User: How does a nanobody grip a mostly helical surface where greasy side chains lie among charged and polar ones? The target is a Bacillales LysR family transcriptional regulator.

Target: MEYRDWQILHMLYQEQNITKTAQALYISQPALTKRLRQIEKEFDVQIVQRGPRGVQFTPEGEYLARCADEMLLRLRKIKEHVANMKETVTGTLRLGVSNYFARCQLPRLLKLFHRSILVWS

Starting nanobody: QVQLVESGGGLVQAGGSLRLSCAVSGRTDSIRAVGWFRQAPGKEREFVAGIFWALGTTYVADSAKGRFTISRDNAKNSVYLQMDSLKPEDTALYYCAALDHLIPRKDFKPSEMDYWGQGTQVTVSS

This is the structural model for those sequences.
Amino acid sequence: MEYRDWQILHMLYQEQNITKTAQALYISQPALTKRLRQIEKEFDVQIVQRGPRGVQFTPEGEYLARCADEMLLRLRKIKEHVANMKETVTGTLRLGVSNYFARCQLPRLLKLFHRSILVWS
Amino acid sequence: QVQLVESGGGLVQAGGSLRLSCAVSGRTDSIRAVGWFRQAPGKEREFVAGIFWALGTTYVADSAKGRFTISRDNAKNSVYLQMDSLKPEDTALYYCAALDHLIPRKDFKPSEMDYWGQGTQVTVSS
């Protein structure tokens, strides 16, 4: 799974149309279809099937589309948070990092120390 | 637990412009899309424009295409509707609405919205 694969899943669910999705992402329809089949192979699922008006998502495909939406939104929030750290005065930058570790990540870092090494999770 | 407050409505002459604002507050981390809808007297509430959160994609109804622009200010949690080249037919009560779940674009309609604002009146005189 690559960043573009999340964009494809999200946009395909939003448009319910392969041609419109390809246009919105500035790629050819054959390239979109090839990428979609590679995602289906990776998860061993069918994401879409033929329906009365073209594309119809399977339940597994809808789940992956919701996951894509969440991944894209989280990436956007991470970028915004990092940008705010750059814009913040020196004292606030120190507090911002400390609060993040104290509120959300310190318990997880302690668990990671006791398990395997996945630094960025 | 999401609250939407519209502002920026008013009286304007045909050919004029208005900018509507929708301030989004509360649990904004759950929001997936925001749309502007309008209801003229004796008519059903209809879609005007929408913005999806994940990729920032926007859609505008055919009646407003080329005249209205929807945008988002992430820093202020606000969504704007810039309305240019206003016509008397644009006279309506304008609502912002929000979704806290993902839906296809074709289902982006009044019955699917989770939260509504109070509305702001736009009146375009000839």

Expert: It must cover the greasy parts while leaving polar groups with partners. The structures here are computed, so every binding effect is a prediction, not a measurement. Numbering is sequential along each chain, with no antibody scheme. Each variant is compared with the template, the best design so far.

User: Any binding benefit from V34M/W53F? Binder Val34 in CDR1 lacks steady contact; Trp53 in CDR2 touches target Leu73 and Arg76.

Expert: Yes, a predicted benefit, and both swaps carry forward. Phe53 keeps a backbone hydrogen bond to Arg76 but leaves Leu73, while Met34 makes no steady contact. The contacts don't explain the gain.

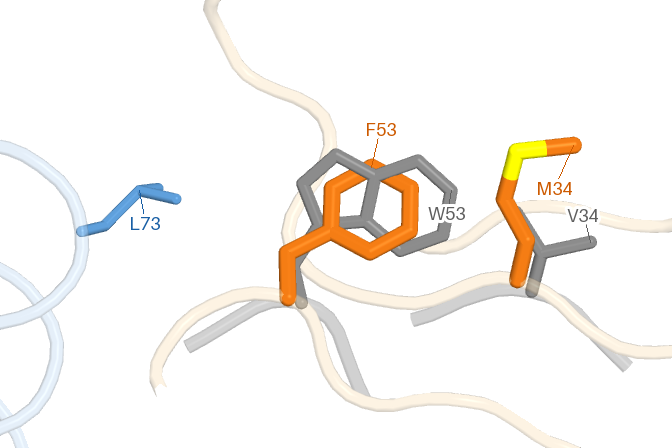
W53F/V34M near target Leu73, with old side chains gray, new ones orange and target residues blue. Here and below, any dashes link polar atoms that lie close in one sampled model; the text goes by what most predictions agree on, which may be fewer bonds.

User: Is I31F/F52P/Y59F/R105K better or worse? Binder Ile31 has no steady partner, Phe52 touches target Gln14, and Tyr59 and Arg105 bond with Gln14 and Glu15.

Expert: Worse; predicted binding drops. Phe59 loses both hydrogen bonds, and Lys105 trades the Gln14 bond and Glu15 salt bridge for contact with target Tyr13. Those polar losses may contribute.

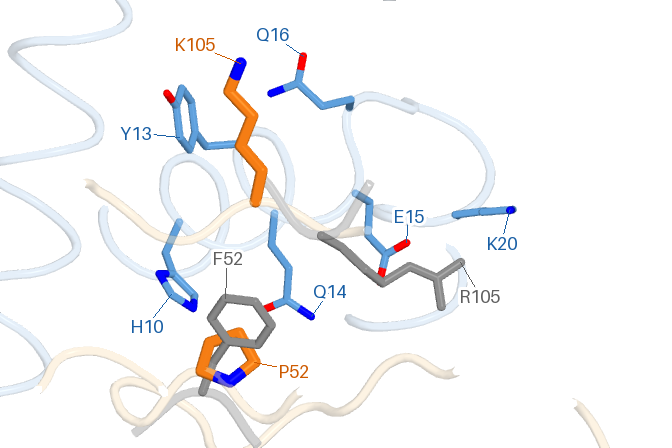
R105K/F52P around target Tyr13, Gln14 and Glu15.

User: Would R32S/T57S hurt the grip? Binder Arg32 salt-bridges target Asp69 and touches Leu73; binder Thr57 rests against target Met11.

Expert: Yes, predicted binding weakens sharply. No reliable pose emerges, so the cause is unclear.

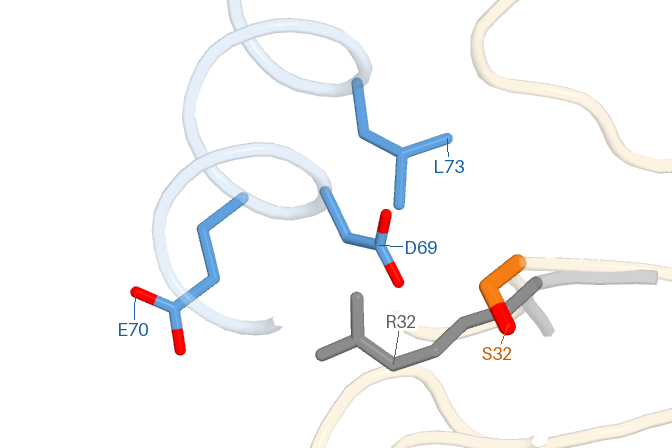
R32S beside target Asp69, Glu70 and Leu73.

User: Which direction does binding move with A54V/I103L? Binder Ala54 meets target His10, Leu72 and Arg76; Ile103 in CDR3 grazes target Tyr13.

Expert: Steeply downward, by prediction. Val54 adds target Leu73 but loses the backbone bond to Arg76, binder Leu55 shifts from Leu72 to Met11, and Leu103 lacks steady contact. Branched valine may crowd a tight spot.

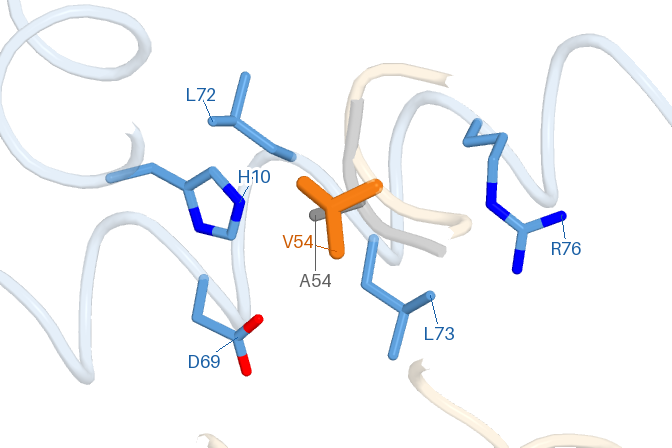
A54V among target His10, Leu72, Leu73 and Arg76.

User: What happens with T57L/Y59L? In CDR2, Thr57 touches target Met11, and Tyr59 hydrogen-bonds to target Gln14 and Glu15.

Expert: Modelled binding gets weaker. Leu57 moves to Gln14 and Leu59 loses steady contact. Leucine's side chain cannot hydrogen-bond, which plausibly matters on this polar patch.

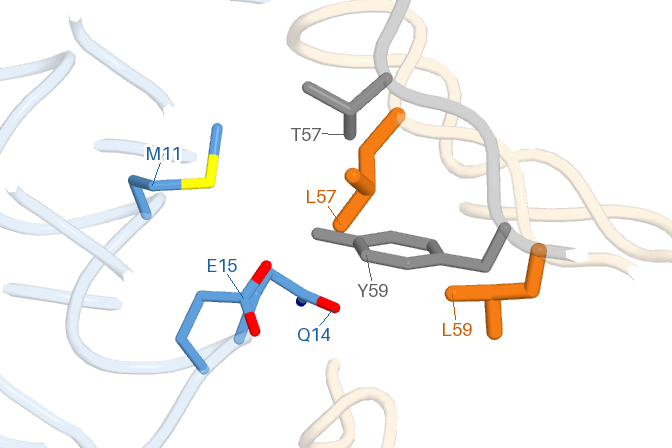
Y59L/T57L near target Met11, Gln14 and Glu15.

User: If built, would I31L/R32S beat the template? In CDR1, Ile31 lacks a partner, while Arg32 engages target Asp69 and Leu73.

Expert: Probably not; it is predicted to fall far short. With no dependable pose, neither swap can be singled out.

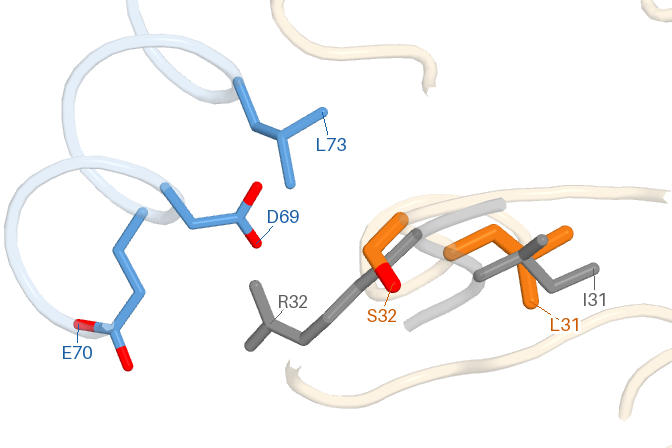
R32S/I31L beside target Asp69, Glu70 and Leu73.

User: Any benefit from L55Y/P104V? Binder Leu55 nestles against target Gln7, His10 and Leu72, and binder Pro104 against Tyr13 and Gln16.

Expert: None. It's a large predicted liability, and the nanobody's placement becomes uncertain. Tyrosine may be too bulky, or losing proline may loosen CDR3.

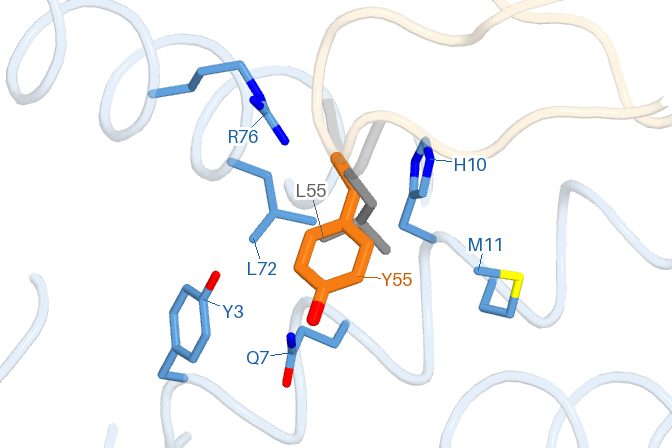
L55Y laid onto the template's pose, near target Gln7, His10 and Leu72.

User: I'm deciding whether to order R32L/R105H. These binder arginines salt-bridge target Asp69 and Glu15, respectively. Better or worse?

Expert: Worse; expected binding drops. Leu32 only brushes the target, while His105 keeps the backbone bond to target Gln14 and hydrogen-bonds to Glu15. Losing both salt bridges together is a likely cost.

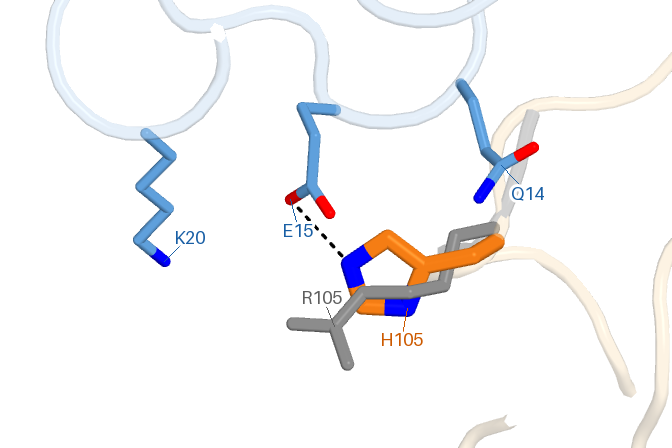
R105H near target Gln14, Glu15 and Lys20.

User: Would Y59M/R105K hurt? Both original binder residues bond with target Gln14 and Glu15.

Expert: Yes, it is predicted to weaken binding. Met59 has no steady contact, and Lys105 merely leans on target Tyr13 and Gln14. Neither engages Glu15 in this variant, which may explain the decline.

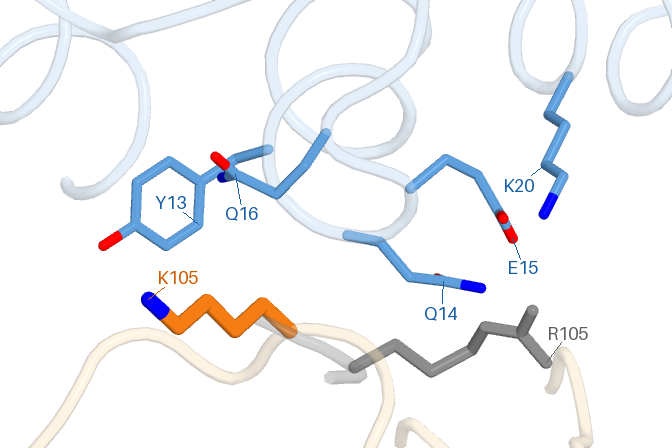
R105K beside target Tyr13, Gln14 and Glu15.

User: Which way does binding move with F53L/K106R? Binder Phe53 has its backbone bond to target Arg76; Lys106 in CDR3 skims target Gln16.

Expert: Nowhere; the prediction stays about flat, so the template stands. Leu53 keeps that bond, though binder Ala54 loses its own. Arg106 lies against target Gln16 and Arg53, where like-charge repulsion may offset the added contact.

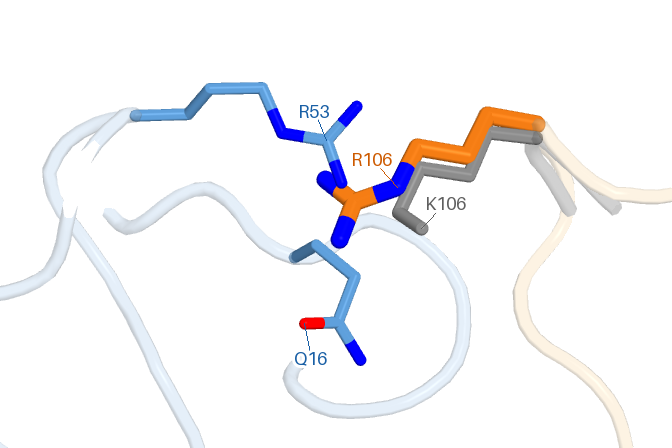
K106R near target Gln16 and Arg53.

User: What happens if we go with F52Y/K106R? Binder Phe52 rests on target Gln14, and Lys106 again skims Gln16.

Expert: Predicted binding improves, and both swaps join the template. Tyr52 stays on Gln14; Arg106 settles against Gln16, still near target Arg53. Fuller contact with Gln16 may help, but K106R also appears in the flat variant, so neither swap earns sole credit.

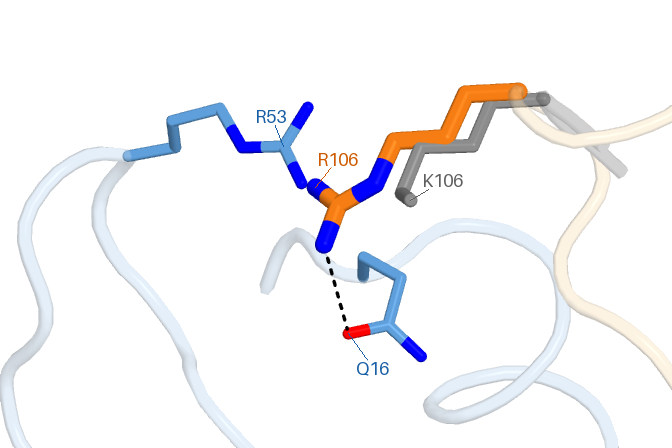
K106R beside target Gln16 and Arg53.

User: Would L55E/L102T beat the template? Binder Leu55 covers target Gln7, His10 and Leu72; binder Leu102 covers Tyr13 and Asp69.

Expert: Probably not; modelled binding falls far short. Glu55 loses Gln7, Thr102 adds target Arg66, and binder Ala54 and Tyr59 shed contacts. Burying a charge against greasy Leu72 may be costly.

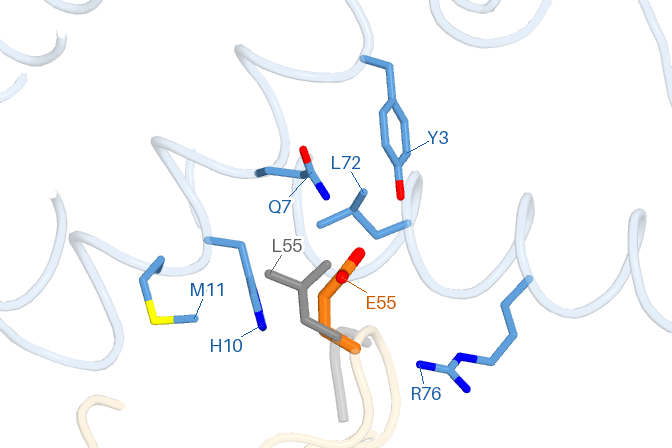
L55E among target Gln7, His10, Met11 and Leu72.

User: Any benefit from Y52G/I103F? Binder Tyr52 lies on target Gln14, and binder Ile103 just reaches Tyr13.

Expert: None. It's a major predicted liability, without a trustworthy pose. Glycine might slacken CDR2, or phenylalanine might crowd CDR3.

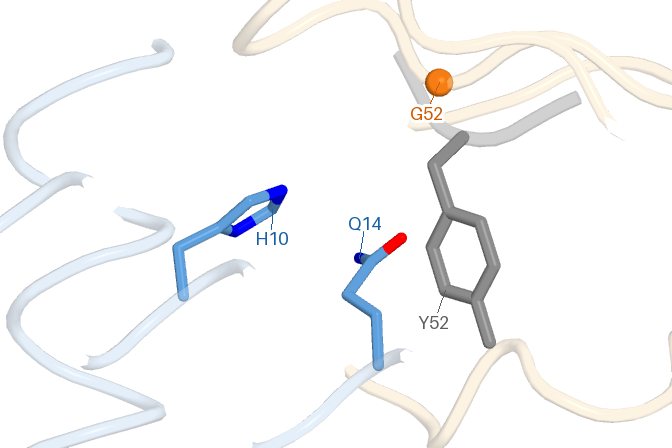
Y52G near target His10 and Gln14.

User: Does D29P/R32S/H101R/R105K bind better or worse? Binder Asp29 has a backbone bond to target Lys77, and His101 has no steady partner. The arginines salt-bridge target Asp69 and Glu15.

Expert: Better; predicted binding improves, and all four swaps carry forward. Ser32 hydrogen-bonds to Asp69, and Lys105 retains the Glu15 bridge and the backbone bond to target Gln14. Pro29 grazes Lys77; Arg101 lacks steady contact. Binder Tyr52 and Leu102 gain target His10, and binder Leu55 gains Met11, suggesting a snugger fit. R32S and R105K also occur in losing variants, so their effects seem to depend on context.

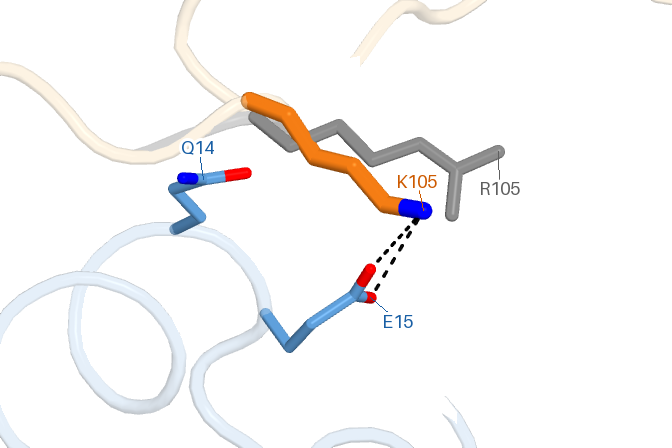
R105K beside target Gln14 and Glu15.

User: Would I31K/L102V hurt the grip? Binder Ile31 brushes target Leu73; binder Leu102 spans His10, Tyr13, Ala65 and Asp69.

Expert: Yes, computed binding weakens. Lys31 still only brushes Leu73. Val102 exchanges His10 and Ala65 for target Arg66, and binder Leu55 loses Met11. Valine may lack the necessary reach.

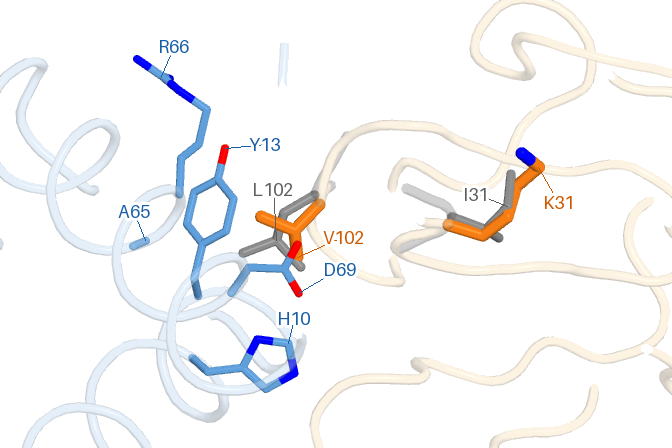
L102V/I31K with target His10, Tyr13, Ala65, Arg66 and Asp69.

User: Which design is best overall, and what does this target want?

Expert: The best carries D29P/R32S/V34M/F52Y/W53F/H101R/R105K/K106R and is predicted to bind far better than the start.

Final nanobody: QVQLVESGGGLVQAGGSLRLSCAVSGRTPSISAMGWFRQAPGKEREFVAGIYFALGTTYVADSAKGRFTISRDNAKNSVYLQMDSLKPEDTALYYCAALDRLIPKRDFKPSEMDYWGQGTQVTVSS

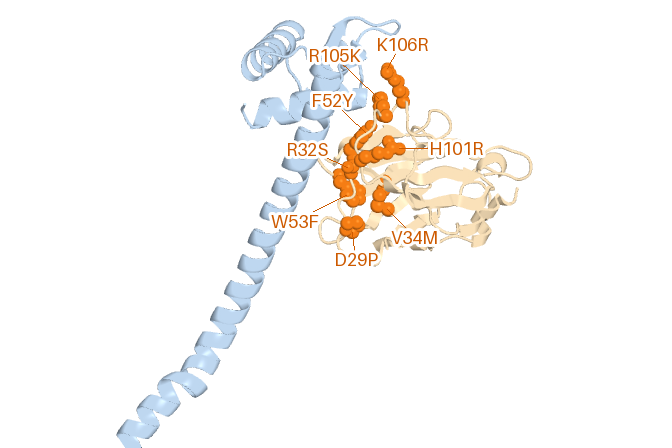
The final complex, with target pale blue, binder pale orange and side chains differing from the start as orange spheres.

No swap is tested alone, so these preferences are inferences. The predictions favor a nonpolar core: small binder Ala54 and aliphatic Leu55 against target His10 and Leu72, with binder Leu102 and Pro104 on Tyr13.

At the polar edge, they favor an aromatic at binder position 52 and Thr57 on target Gln14, plus a positive side chain at binder 105 that reaches Glu15. Binder Ser32 offers target Asp69 a hydrogen bond, as binder Arg106 does Gln16. Binder Tyr59 seems worth keeping: every variant replacing it fares worse, although it is not among the final contacts.

The predictions discourage branching at binder position 54, bulk or charge at 55, glycine at 52, shorter side chains at 102, and leaving target Glu15 or Asp69 without a polar partner.